Reading a minibinder interface, substitution by substitution

The target is an SRPBCC family protein from Pseudomonadota, possibly a single domain of it.

Target sequence: MKLSDSIEISARPETVFSWFTNLDRNYREWHPDHRDSYWLKGDSLSPGSVLYAEEYLHGKLHKLRYQMTEVLPNRHARFRILGAIGLLVPRGEFRVEPTETGARFTATLYPRCGRLLRLLMPGRVQALITHQEEEGRNLKKLLESGD

Starting binder, 73 residues: DDDDDEGLSPETRRKAKKLRKYYSRIISFLFDRIEELEDNPSEENDKLVRFLRRLFLRSLRIFRFRLRRILAQ

Modelled complex:
């Protein structure tokens, strides 16, 4: 099972992806529930690098560690989620695809035993879905504002 | 998948709901405790985290197994 959200952005795929190469600096702008972010290991969006990121989800602050596993420039960044959150959602992907009018951004999370987690933690699963959708809309807004 | 539950007897639905409620509490407790310990790292807490992570994953497997047995009735 996966949780996926896609949105069309009127920007070049390279522009969308490059925003994520600076995610440590851009993380707070992505969503009002986001807080500090920085590279815990490495210094760039490359395999083996670990991004530390803080966000509120379902009313509680979470400290996340995203370990990059595969990065294909202008196409995707795949990651593992370490720590406690990784028990719920062990891995995910940001994907960028060219379209006639710009790019399609897709964020995907792969929950552990996804149907079981929906049964056991429905409020948290819904909060995650909503947060993903908001991130997509906010990214579109940021990149289409002509920065 | 939700409508698959519609073919279940009322007794089966009650058993599944009771099981879900029980394991929801266990899983939420374990998750919150693991997160709390990871926010306050130490040799002692790291040891507890490793144990509680195993217990978390085992609890999910047990829930799946018991739910499957209830639904197979």
């Amino acid at each position: 099972m996966k949780l996926s959200d896609s949105i069309e952005i009127s920007a070049r795929p390279e522009t969308v992806f490059s925003w994520f190469t600076n995610l440590d600096r851009n993380y707070r702008e992505w969503h009002p529930d986001h807080r500090d972010s920085y590279w815990l290991k490495g210094d760039s969006l490359s395999p083996g690098s670990v991004l530390y990121a803080e966000e509120y989800l379902h009313g509680k602050l979470h400290k996340l560690r995203y370990q990059m596993t595969e990065v294909l420039p202008n196409r995707h960044a795949r990651f593992r989620i370490l720590g406690a959150i990784g028990l719920l959602v062990p891995r995910g992907e940001f994907r960028v695809e060219p379209t006639e009018t710009g790019a399609r951004f897709t964020a995907t999370l792969y929950p552990r035993c996804g149907r079981l987690l929906r049964l056991l933690m429905p409020g948290r699963v819904q909060a995650l879905i909503t947060h993903q959708e908001e991130e997509g809309r906010n990214l579109k807004k940021l990149l289409e504002s002509g920065d | 998948d939700d409508d698959d539950d519609e073919g279940l007897s009322p007794e089966t639905r009650r058993k599944a709901k009771k099981l879900r409620k029980y394991y929801s509490r266990i899983i939420s407790f374990l998750f919150d405790r693991i997160e709390e310990l990871e926010d306050n790292p130490s040799e002692e807490n790291d040891k507890l985290v490793r144990f509680l992570r195993r217990l978390f994953l085992r609890s999910l497997r047990i829930f799946r197994f018991r739910l499957r047995r209830i639904l197979a009735q």

The target's site combines a largely hydrophobic helical surface (A84, I85, L87, L88, L116, L119, L120) with nearby M121 and the polar K60, H62, R112 and R124. The binder meets it with two helices. All structures and binding effects here are computed, not measured.

Each candidate is compared with the working design, the best so far. Substitutions are always in the binder.

Is D1→G/R20→N a stronger binder, a weaker binder, or no change? D1 has no steady contact, and R20 rests against target L119.

Prediction: No change. N20 still touches target L119 and hydrogen bonds to its backbone, so arginine seems dispensable here. The starting binder remains the working design.

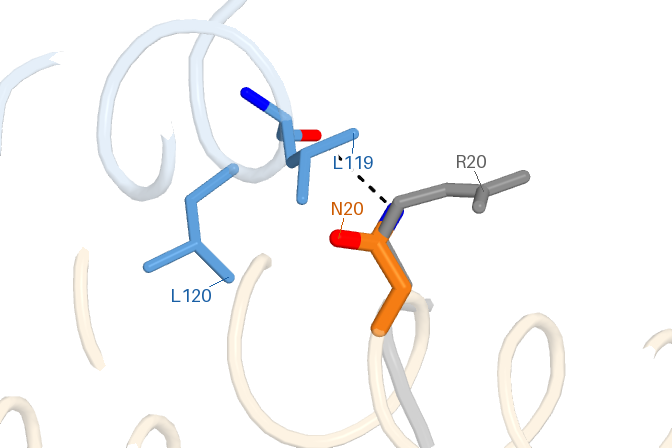
R20→N beside target L119 and L120, with the old side chain gray, the new one orange and target residues blue. Each close-up shows one of several predicted models, with close polar atoms joined by dashes; the description keeps to bonds found in a majority of the models.

Would ordering Y23→F/L57→F give a better binder? Y23 grazes target L120, while L57 lies against target L87 and R112.

Prediction: No, an equivalent one, so it is set aside. Both phenylalanines repeat the old contacts, and the extra bulk at 57 apparently adds little.

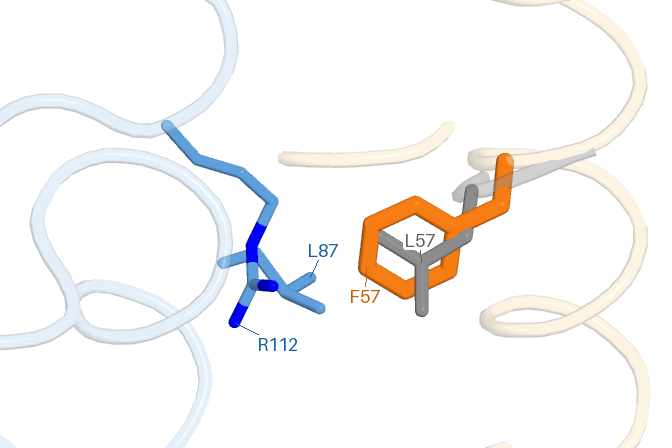
L57→F with target L87 and R112.

How would I27→V/S28→H/D46→R change the interaction? I27 touches target M121, S28 hardly reaches it, and D46 has no lasting contact.

Prediction: It would strengthen it, and this becomes the working design. V27 meets target L120 and M121, H28 meets target M121 and R124, and R46 stays uninvolved. Closer packing around the methionine is a plausible cause, though no substitution is tested alone.

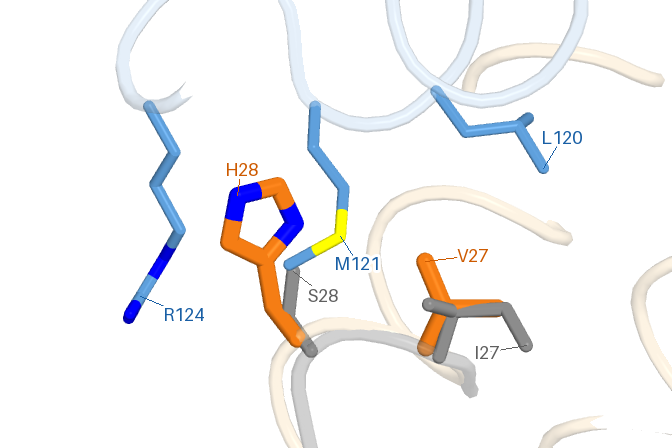
I27→V/S28→H with target L120, M121 and R124.

Could D1→S/R53→A/R64→E cost the binder some grip? D1 is free and R64 touches target L116. R53 hydrogen bonds to the target's G83 backbone and touches its L87, but sits near the like-charged target R112.

Prediction: No, the grip stays about the same, and so does the working design. A53 and E64 keep the leucine contacts. Relief from charge repulsion may offset the lost hydrogen bond.

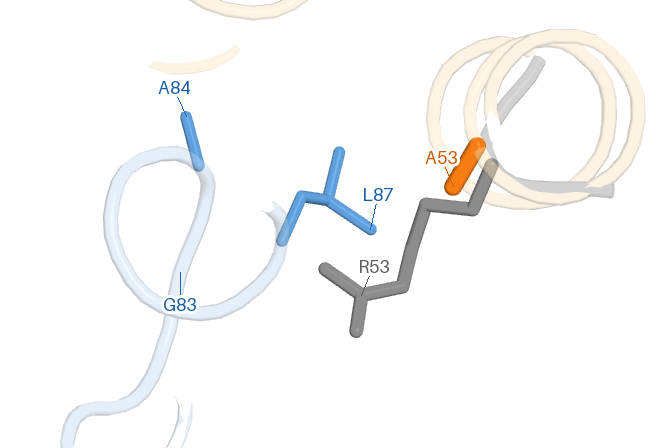
R53→A with target G83, A84 and L87.

Is Y23→L/S24→Y a gain or a loss? Both old residues touch target L120, and S24 also hydrogen bonds to its backbone.

Prediction: Seemingly a large loss, and it is discarded. No reliable bound arrangement emerges, so there are no new contacts to read. Tyrosine may be too large for the serine's place.

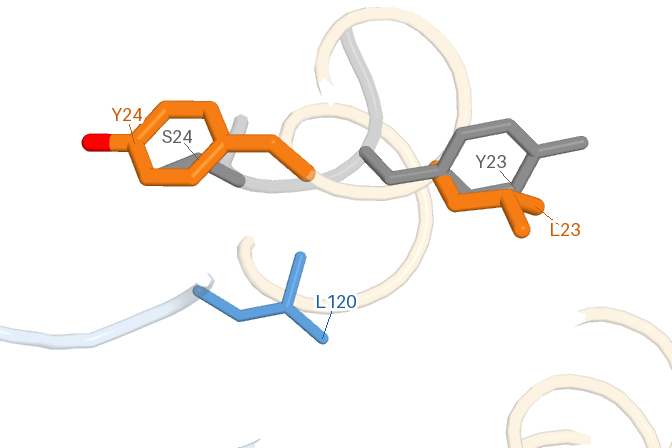
Y23→L/S24→Y with target L120.

Is binding worse or better with E35→R/L57→F/F63→I? E35 forms a salt bridge with target K60, hydrogen bonds to target H62 and touches target A84. L57 meets target L87 and R112, and F63 covers target L116, L119 and L120.

Prediction: Far worse, so nothing is kept. R35 puts a positive charge beside target K60, I63 loses target L119, and F57 keeps its partners. Since L57→F was tolerated earlier, repulsion is a likely contributor, perhaps along with the change at 63.

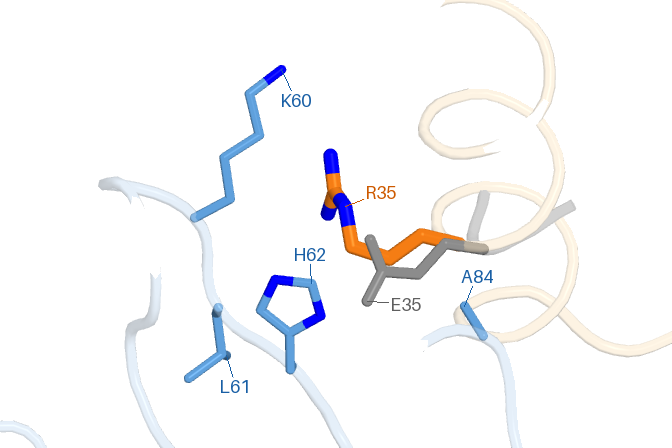
E35→R with target K60, L61, H62 and A84.

Which bin fits D1→F/V27→W/D32→E: stronger, weaker or unchanged? D1 is free, V27 sits against target L120 and M121, and D32 pairs with target K60 and R124.

Prediction: Weaker, and it is dropped. The binder shifts, W27 meets target L116 instead, E32 has no salt bridge, and S24 loses its hydrogen bond. The large tryptophan probably pushes the helix out of place.

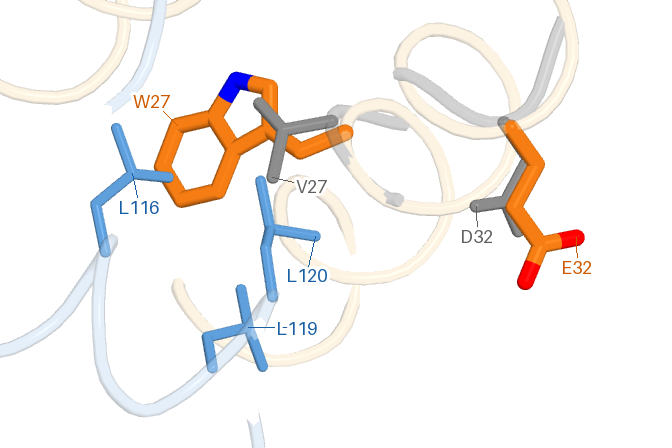
V27→W/D32→E with target L116, L119 and L120, the old binder overlaid on the new pose.

Would D5→F/V49→A be a better binder to order? Neither D5, in the N-terminal loop, nor V49, in helix 2, has a steady target contact.

Prediction: Yes, a better binder, and the new working design. F5 settles against target L119, as does the binder's D4, while A49 makes no contact. Covering that leucine with an aromatic ring plausibly helps, though V49→A may contribute.

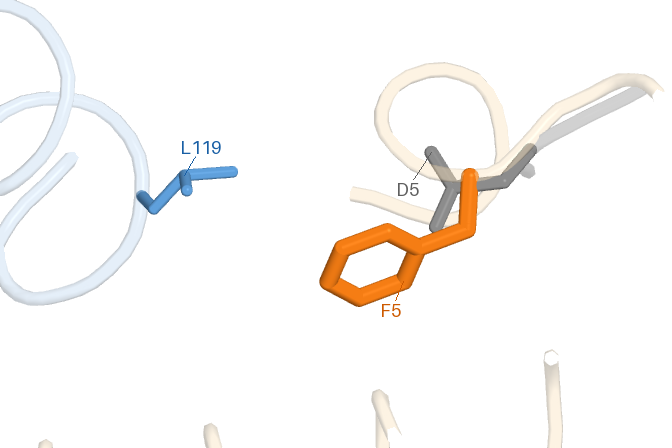
D5→F with target L119.

What would E11→K/F31→L/E38→P do to the interaction? E11 is free, F31 nestles among target A84, I85, L88 and R124, and E38 hydrogen bonds to the target's A84 backbone.

Prediction: It would weaken it, so the working design stands. L31 gains target M121 but loses target A84 and I85, and P38 contacts nothing. Leucine may fill the space less well, and proline can disrupt a helix.

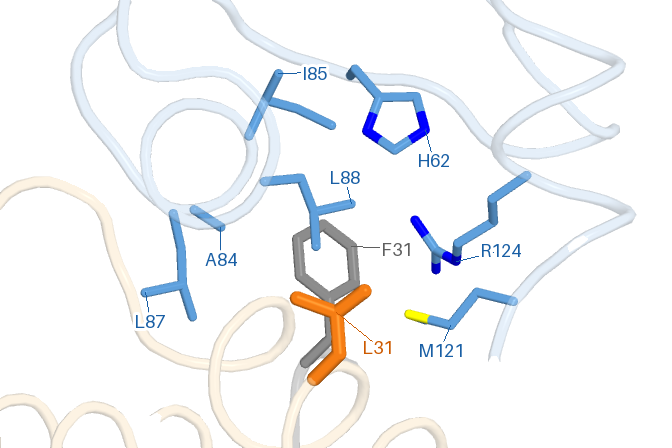
F31→L with target H62, A84, I85, L87, L88, M121 and R124.

Could R20→M/E35→L/F63→L loosen the grip? R20 touches target L119, E35 bonds with target K60 and H62, and F63 spans target L116, L119 and L120.

Prediction: Yes, the grip loosens, and the candidate is dropped. M20 reaches all of those leucines, but L63 loses target L119 and L35 only packs. Leaving target K60 without a salt bridge may outweigh the added hydrophobic contact.

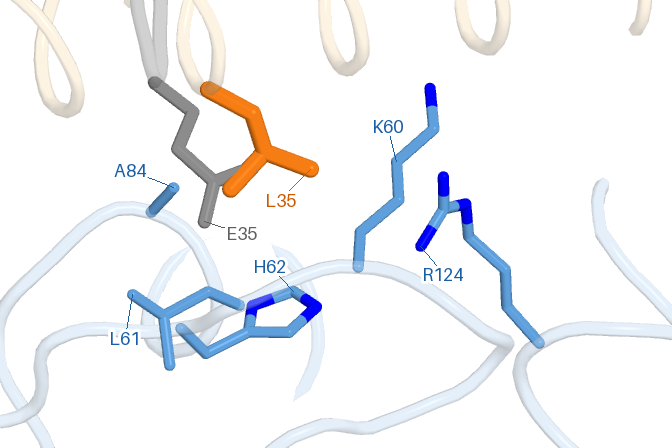
E35→L with target K60, L61, H62, A84 and R124.

Would you call D32→E/E35→L a gain or a loss? D32 now pairs only with target R124, while E35 holds target K60 and H62.

Prediction: Seemingly a wash, so it is not adopted. L35 rests on target H62 and A84, and the longer E32 reaches both target K60 and R124. This suggests that either position can supply the lysine's acidic partner.

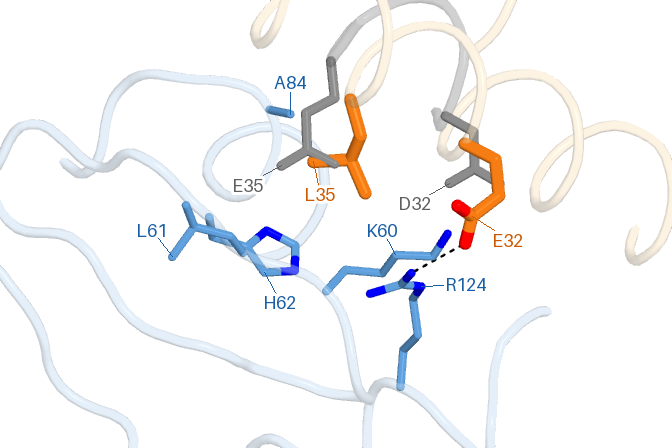
D32→E/E35→L with target K60, L61, H62, A84 and R124.

Is binding worse or better with S24→H/E35→Y? S24 packs against target L120 and bonds to its backbone, and E35 engages target K60, H62 and A84.

Prediction: Worse, and neither is kept. H24 retains the hydrogen bond without the packing, while Y35 bonds to the target's L61 backbone. The salt bridges to target K60 and R124 disappear, and a new one from binder D39 to target K63 apparently cannot compensate.

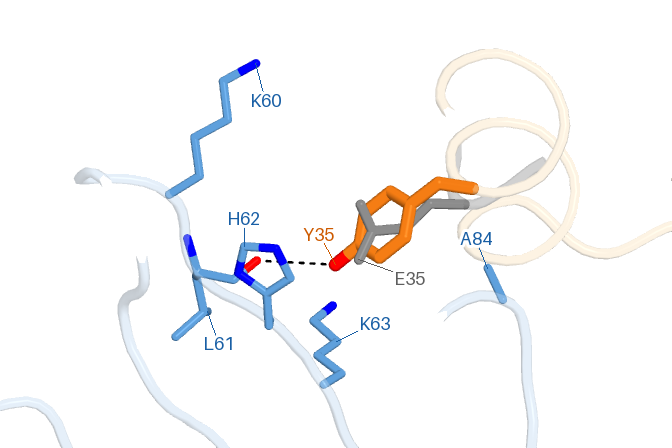
E35→Y with target K60, L61, H62, K63 and A84.

Does L57→V/F63→T sort as stronger, weaker or unchanged? L57 touches target L87 and R112, and F63 touches target L116, L119 and L120.

Prediction: Unchanged, so the working design stays. V57 loses contact and T63 gives up target L119, while binder L60 picks up target L116. Neither position seems to require a large side chain.

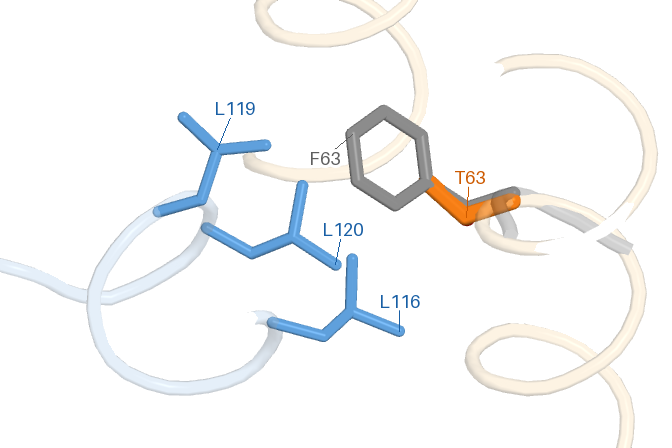
F63→T with target L116, L119 and L120.

Would ordering E35→S/F63→I/R64→Y give a better binder? E35 bonds with target K60 and H62, F63 covers target L116, L119 and L120, and R64 touches target L116.

Prediction: No, a much worse one, which is discarded. S35 and Y64 scarcely reach the target, and I63 loses target L119. Because threonine at 63 shed that contact without apparent harm, the missing acid at 35 is a likelier cause, although isoleucine is not cleared.

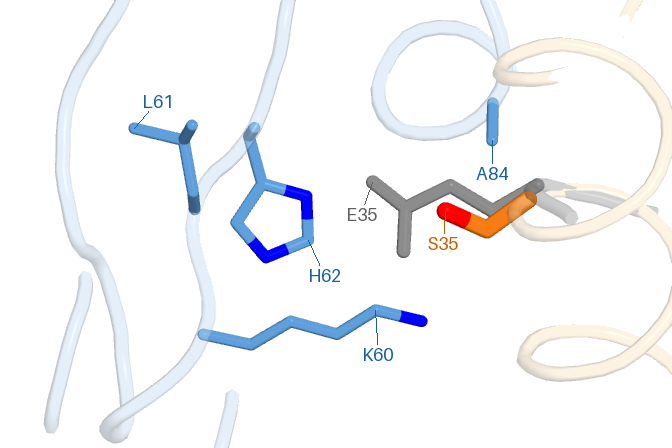
E35→S with target K60, L61, H62 and A84.

How would H28→N/F31→L/F56→A change the interaction? H28 touches target M121, F31 meets target A84, I85, L88 and R124, and F56 lies on target L87 and L88.

Prediction: It would weaken it greatly, so nothing carries forward. N28 hydrogen bonds to target R124, L31 again loses target I85, and A56 only brushes target L87. Removing both phenylalanines probably hollows out the hydrophobic core of the interface.

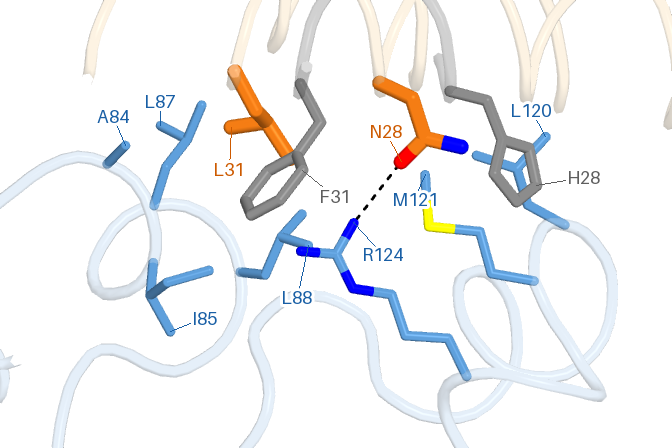
H28→N/F31→L with target A84, I85, L87, L88, L120, M121 and R124.

Could R20→A/H28→N cost some grip? R20 rests against target L119, and H28 against target M121.

Prediction: Yes, the grip loosens, and it is set aside. A20 hardly reaches the target, whereas N28 keeps target M121 and hydrogen bonds to target R124 and the target's L120 backbone. Lost packing at 20 may matter, but the contacts do not settle the cause.

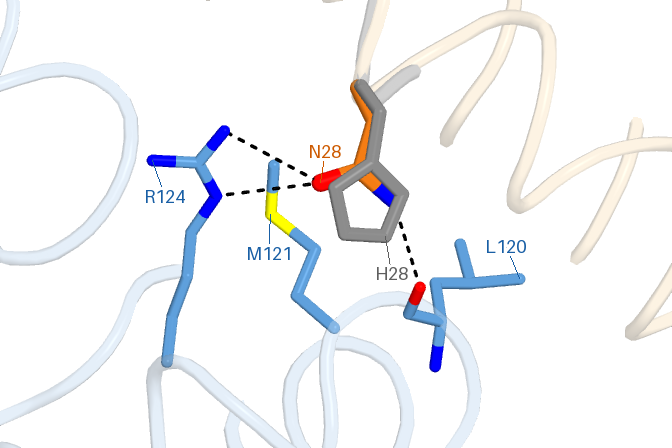
H28→N with target L120, M121 and R124.

The best design carries D5→F/I27→V/S28→H/D46→R/V49→A. It is predicted to bind far better than the start, with a confidently modelled interface.

Final sequence: DDDDFEGLSPETRRKAKKLRKYYSRIVHFLFDRIEELEDNPSEENRKLARFLRRLFLRSLRIFRFRLRRILAQ

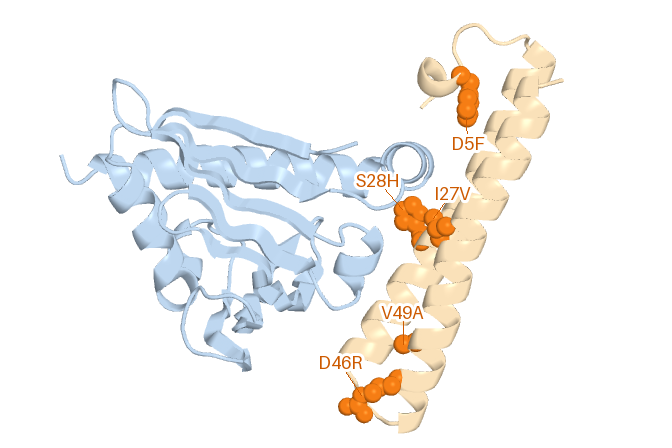
The final complex, with the target pale blue, the binder pale orange and side chains that differ from the start as orange spheres.

The predictions favor hydrophobic cover for the target's helices: binder F31 and F56 over the target's A84 to L88 stretch, V27 and H28 against target M121, and F5 on target L119. They also favor a small hydrogen-bonding residue at binder position 24, more than alanine at 20, and acids at 32 and 35 to meet target R124 and K60. Binder positions 53, 57 and 64 look more tolerant, while the evidence at 63 is mixed.

Since the substitutions come in groups, these preferences are inferences. The predictions argue against bulk at binder positions 24 and 27, proline at 38, shrinking F31 and F56, and leaving target K60 without an acid or facing a positive charge.